A lone cysteine, set in a loop beside a glutamate, marked the site where a nanobody was modelled against the ferric uptake regulation protein homolog from Euryarchaeota. Around it lay helices and strands rich in acidic side chains.

Target sequence: MWKERAMEEMKKAGLRLTPQRLKLIEVIEKIGGRHPTLKEVYEEVVKEFPTMSFSTLYSNLLIFRGLGLLDFFTLEGETRVEVNCEPHFNVIEREEIRDFVDEELIGEIERRLGRNVKVVNVFMEDRD

Starting nanobody: EVQLVESGGGVVQPGGSLRLSCAASGFPISRRNMYWYRQAAGIERELIASINPRGNTAYVDSVKGRFTISRDNSENTMYLQMNSLRAEDTGLYYCAKIGPVTIVSGNPSANLLYWGQGTLVTVSS

Backbone model:
Amino acid sequence: MWKERAMEEMKKAGLRLTPQRLKLIEVIEKIGGRHPTLKEVYEEVVKEFPTMSFSTLYSNLLIFRGLGLLDFFTLEGETRVEVNCEPHFNVIEREEIRDFVDEELIGEIERRLGRNVKVVNVFMEDRD
Amino acid sequence: EVQLVESGGGVVQPGGSLRLSCAASGFPISRRNMYWYRQAAGIERELIASINPRGNTAYVDSVKGRFTISRDNSENTMYLQMNSLRAEDTGLYYCAKIGPVTIVSGNPSANLLYWGQGTLVTVSS
């Protein structure tokens, strides 16, 4: 439902749903759950819209962030997209990031830290 | 303990309105993606509406403009206001959230969700 949320928020804000914005919405719907870098999002969009500049992509992503549809985070010097607003774990192994939800474990961390937790990054050790 | 209890279902004429409630306990509803699903006889449950922690809402086309999802964080309760009801809206309505332990990639499948028991809506003349 991320695409439907994005289209509703655009409508509520009086923003036009241009073909470029629609394509960006579709790309984020497709790959946003995998925490893509901004470069990876750009590479997907330009496959269909090769004339879109990175600055235009970034401006549209800032609009989406201002609407509350996504956020950015930095991992190993690269900016990535996060579409999941729920408290969760990012399980990081080599180049793969997976969302993991464990409400009891998040609750335990919050209890010990005395504050709400938005995300916990878990870096897995390499094996064999 | 996590619980979701739907209420507010009933019998209504076409064109009528109902307001469904989903009372949640064991977690703060404001911090989770929450969903409304419905199930007509002989059909799989279908997602119809959602609200995320930031208050962004989404609807499937068949209910857009007629149904409104909202929540009251102080009561830990989600609502579905259903207006302009039609015969095809008849079914069992469930609220749902992602299960307490899961791996998520994109939209959750039905077997990854925690469900209430449902509340029946009947739209008949």

All structures and outcomes came from computation, and none was measured by experiment. Residues were numbered sequentially along each chain, without an antibody scheme. Each variant was compared with the working design, the best sequence up to that point.

The first variant carried p.Thr102Val in CDR3, where the threonine's backbone hydrogen-bonded to that of target Val101. It was predicted to bind more weakly and was set aside. No reliable binding arrangement emerged, and because valine can make the same backbone bond, the cause was unclear.

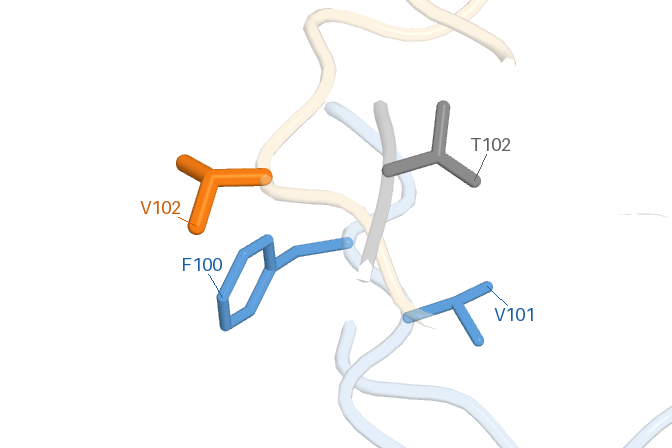
The p.Thr102Val variant laid onto the earlier pose, with the old side chain gray, the new one orange, and target Phe100 and Val101 blue. Throughout, dashed lines are the polar contacts of just the one model drawn; the text counts only contacts that most of the models share.

In CDR2, p.Arg54Phe replaced an arginine that formed a salt bridge with target Asp71, hydrogen-bonded to the Gly68 backbone, touched Cys85 and lay near the like-charged Lys118. Predicted affinity decreased, and arginine stayed. The complex could not be modelled with confidence, though the loss of polar bonds may have mattered in this background.

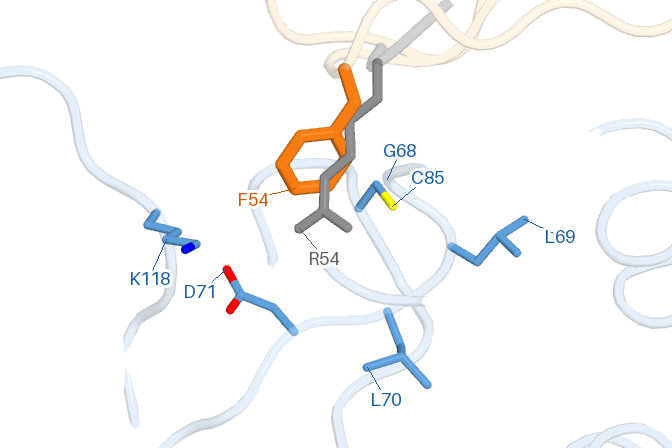
The p.Arg54Phe edit near target Gly68, Asp71, Cys85 and Lys118.

The edit p.Asn56Arg altered a CDR2 residue that rested against target Arg5 and hydrogen-bonded to Glu9 and the Leu67 backbone. This variant was inferior by the score and was dropped. Its placement was uncertain, but a long, positive side chain plausibly fitted poorly beside target Arg5.

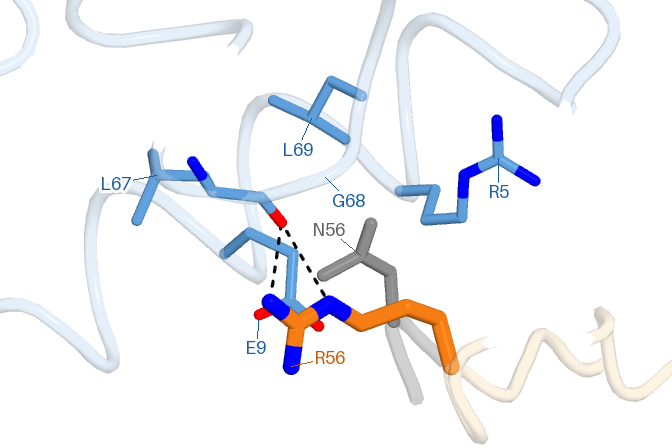
The p.Asn56Arg edit near target Arg5, Glu9 and Leu67.

Next, p.Thr57Ser removed a methyl group from a CDR2 residue that only grazed target Glu4, Arg5, Glu8, Glu9 and Lys12. The edit was predicted to be tolerated, without gain, and was not kept. Serine still brushed target Arg5, Glu8 and Glu9, suggesting a peripheral position.

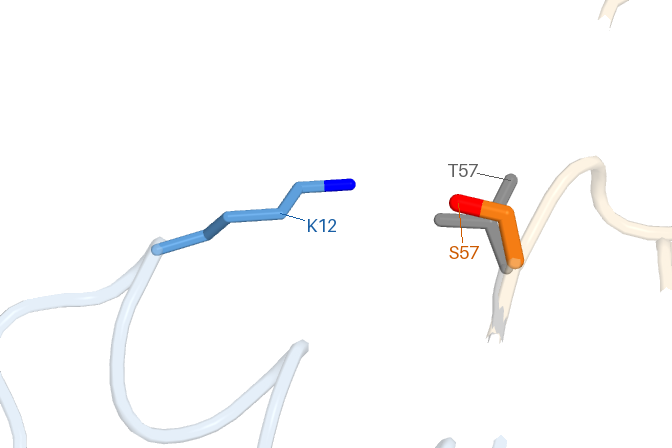
The p.Thr57Ser edit with target Lys12.

In CDR3, p.Val101Gly removed a side chain that leaned on target Asp102. The variant was predicted to bind more tightly and became the working design. The glycine's backbone hydrogen-bonded to target Asp102 and to the backbone of target Val101. Binder Asn33 also gained a bond to target Asn84, and binder Ile103 reached target Arg98, although binder Arg32 lost packing and binder Pro100 lost its backbone bond to target Glu103. Glycine's flexibility probably let the loop pair more closely with the target strand.

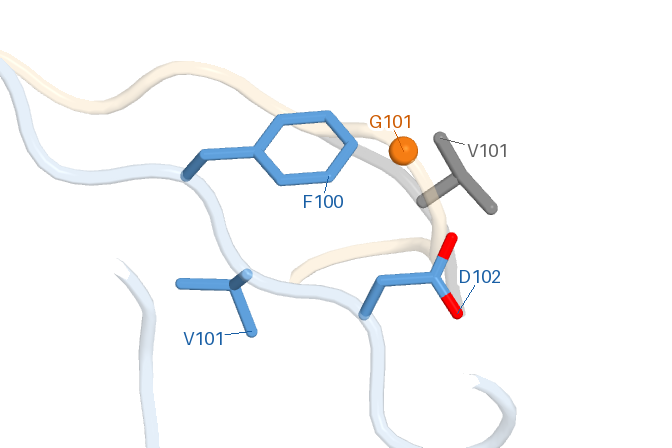
The binder's p.Val101Gly edit opposite target Phe100, Val101 and Asp102.

The CDR1 edit p.Asn33Tyr replaced the asparagine now bonded to target Asn84 and Glu86. Predicted affinity was essentially unchanged, and asparagine was retained. The nanobody shifted, with tyrosine lying against target Glu86 and Glu103, while binder Arg32 exchanged salt bridges to those residues for one to target Glu104. Gains and losses apparently balanced.

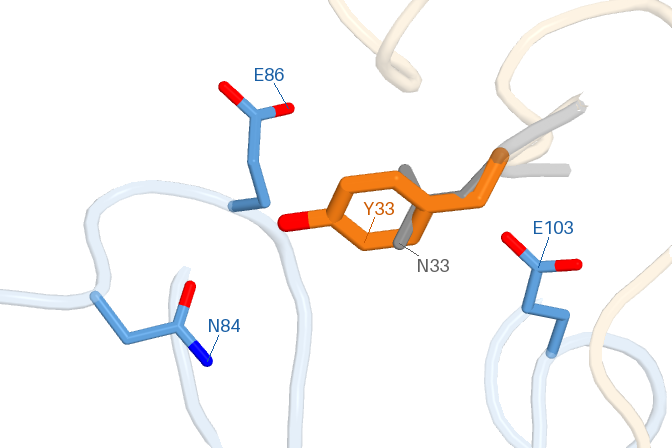
The p.Asn33Tyr edit, with the old binder laid onto the new pose, near target Asn84, Glu86 and Glu103.

The variant p.Ser50Leu + p.Asn56Asp changed the CDR2 serine that hydrogen-bonded to target Arg5 and the asparagine that bonded to target Glu9 and the Leu67 backbone. It was predicted to bind far more weakly and was discarded. No dependable pose was found. Leucine lacks a hydroxyl, and aspartate would bring a negative charge toward target Glu9 in place of a hydrogen-bond donor, so either edit or both could have been responsible.

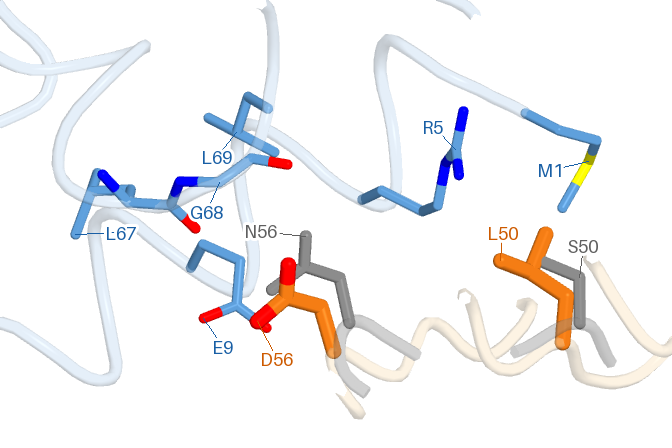
The p.Ser50Leu + p.Asn56Asp edits near target Met1, Arg5, Glu9 and Leu67.

Another CDR2 pair, p.Arg54Phe + p.Thr57Glu, replaced the arginine bridged to target Asp71 and the threonine at the rim of the interface. The result was about equal by the score, so neither edit was carried forward. Phenylalanine settled against target Leu67 and Gly68, while glutamate made little contact. This packing may have offset the lost salt bridge. Why phenylalanine fared better than before was unresolved, since both position 57 and the working design differed.

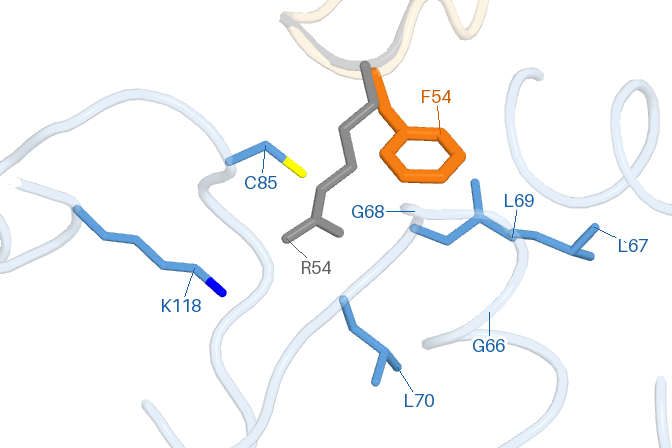
The p.Arg54Phe edit near target Leu67, Gly68, Cys85 and Lys118.

With p.Ile103Phe, an aromatic ring replaced the CDR3 isoleucine lying on target Arg98 and Phe100. Predicted affinity increased, and the edit was kept. The ring preserved those contacts and extended to target Val91, probably covering this largely nonpolar patch more fully. In addition, binder Val104 met target Val101, and binder Asn107 bonded to the backbone of target Met1.

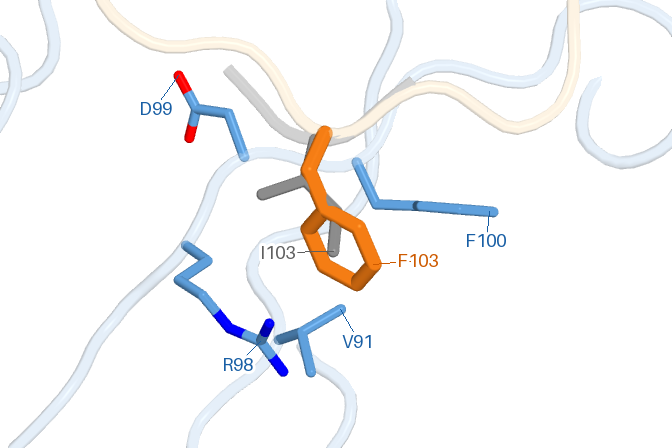
The p.Ile103Phe edit near target Val91, Arg98 and Phe100.

The variant p.Pro100Ser + p.Thr102Val changed a CDR3 proline that scarcely reached target Val101 and Asp102, along with the threonine paired with the target Val101 backbone. It was superior by the score, and both edits entered the working design. Serine hydrogen-bonded to target Asp102 and the Glu103 backbone, and valine maintained the backbone pairing, though binder Gly101 lost its bond to target Asp102. The new bonds may have helped, but neither edit was tested alone in this background, so the gain belonged to the pair.

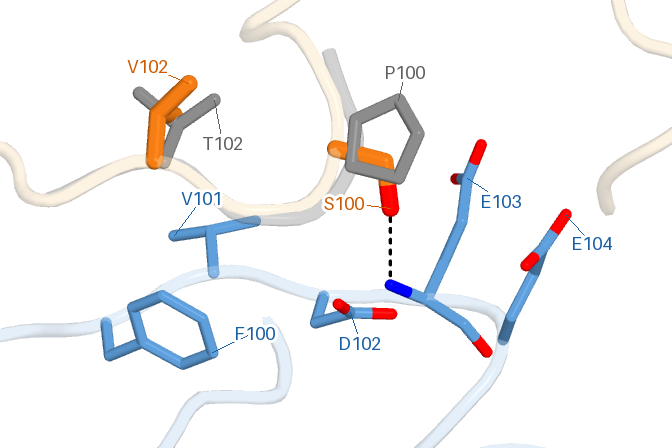
The p.Pro100Ser + p.Thr102Val edits along target Val101, Asp102 and Glu103.

The edit p.Asn33Tyr was then applied to this newer design, in which the asparagine touched and hydrogen-bonded to target Glu86. It was predicted to be tolerated but brought no advantage, and asparagine remained. This time tyrosine contacted target Arg5, Asn84, Cys85 and Glu86 and bonded to the backbones of Val83 and Cys85. The cost of accommodating a bulky ring among polar groups may have cancelled the added contacts.

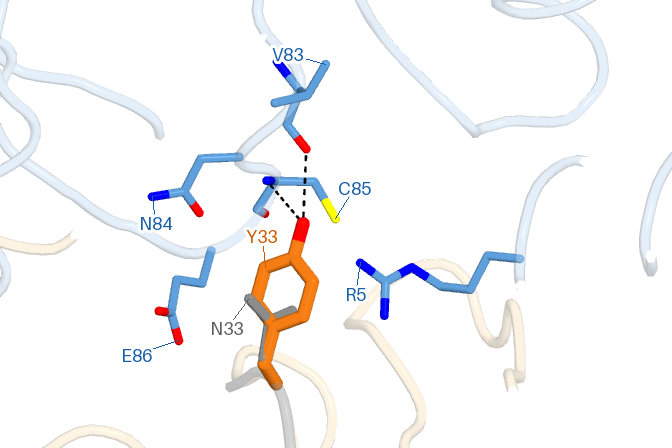
The p.Asn33Tyr edit near target Arg5, Val83, Asn84, Cys85 and Glu86.

The reversion p.Phe103Ile removed the ring that spanned target Val91, Arg98 and Phe100. Predicted affinity decreased, so phenylalanine stayed. Isoleucine fell short of target Val91, and binder Val104 lost its packing against target Asp99. This supported the inference that the larger side chain filled the patch better.

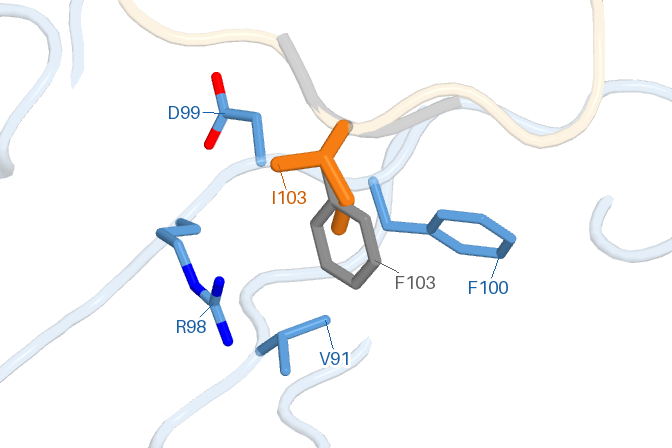
The p.Phe103Ile edit near target Val91, Arg98, Asp99 and Phe100.

In CDR1, p.Phe27Tyr added a hydroxyl to a ring that only skimmed target Glu103. The edit was predicted to be advantageous and joined the working design. Tyrosine lay along the target helix at Glu103, Ile106, Gly107 and Glu110 and hydrogen-bonded to Glu110, which probably anchored the ring. Meanwhile, binder Ser100 traded its bond to target Asp102 for packing, and binder Gly101 regained its bond to that aspartate.

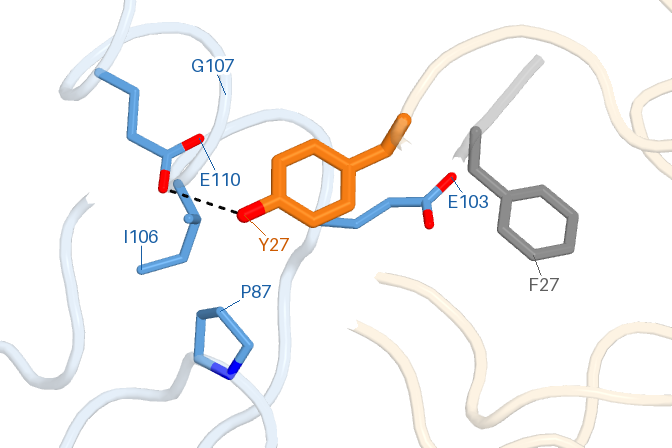
The p.Phe27Tyr edit near target Glu103, Ile106, Gly107 and Glu110.

The edit p.Gly101Trp replaced the CDR3 glycine whose backbone bonded to target Val101 and Asp102. It was predicted to be severely damaging and was rejected. Tryptophan still bonded to both residues and also touched target Phe100, so the contacts did not explain the loss. Since glycine had also outperformed valine, the position likely favored backbone freedom or minimal bulk.

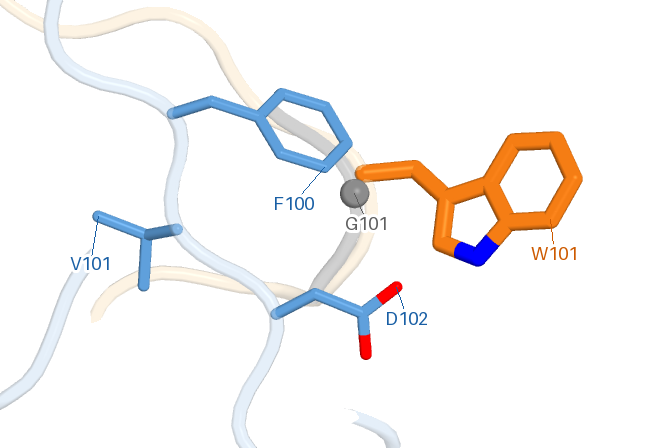
The p.Gly101Trp edit opposite target Phe100, Val101 and Asp102.

In CDR2, p.Pro53Leu replaced a proline nestled against target Cys85 and Glu86. The variant was predicted to bind more weakly, and proline was retained. Leucine touched the same residues, but binder Asn33 lost its bond to target Asn84, while binder Lys64 gained a salt bridge to target Glu8. Proline's rigidity may have helped to hold the neighboring loops in place.

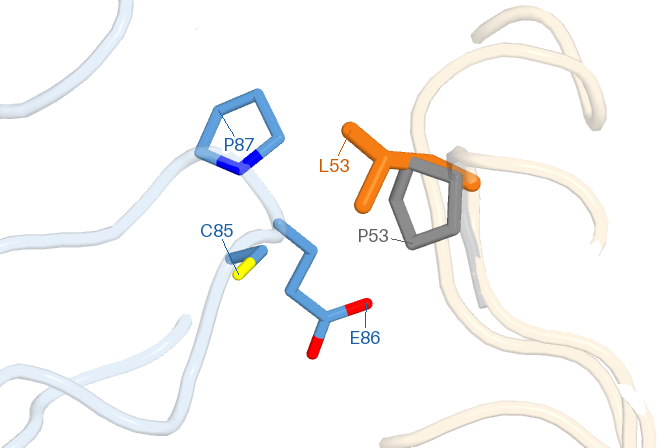
The p.Pro53Leu edit near target Cys85, Glu86 and Pro87.

The best design overall carried p.Phe27Tyr + p.Pro100Ser + p.Val101Gly + p.Thr102Val + p.Ile103Phe. It was predicted to bind far more tightly than the starting nanobody, with a confidently modelled interface.

Final sequence: EVQLVESGGGVVQPGGSLRLSCAASGYPISRRNMYWYRQAAGIERELIASINPRGNTAYVDSVKGRFTISRDNSENTMYLQMNSLRAEDTGLYYCAKIGSGVFVSGNPSANLLYWGQGTLVTVSS

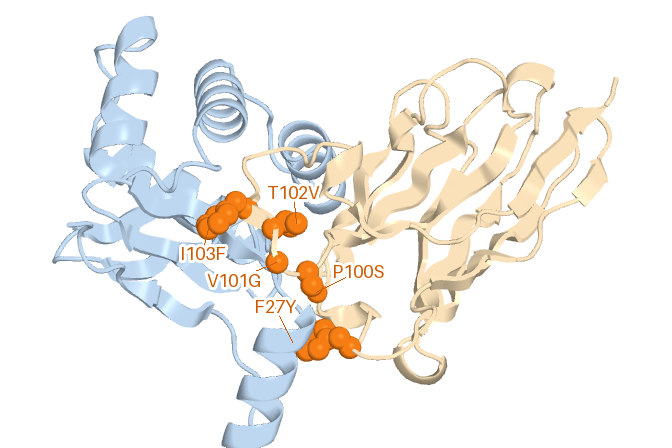
The whole final complex, with the target pale blue, the binder pale orange, and side chains that differ from the start as orange spheres.

The predictions favored a binder whose CDR3 paired backbone to backbone with the target strand at Asp99 and Val101. On the binder, that meant glycine at 101 for flexibility and phenylalanine at 103 to reach target Val91. Serine at 100 and valine at 102 were favored together, although the valine alone had been unfavorable in the starting design. In CDR1, position 27 was best served by tyrosine, whose ring and hydroxyl suited the target helix at Glu110. Binder Arg31, Arg32 and Lys97, which were never edited, supplied salt bridges to target glutamates.

Elsewhere, the predictions favored keeping small polar residues at binder positions 50 and 56, facing target Arg5 and Glu9, and proline at 53 beside the cysteine. Nothing tried improved on binder Asn33, Arg54 or Thr57. The changes to avoid were bulk at binder position 101, a smaller aliphatic side chain at 103, leucine at 53 and, probably, a charge at 56.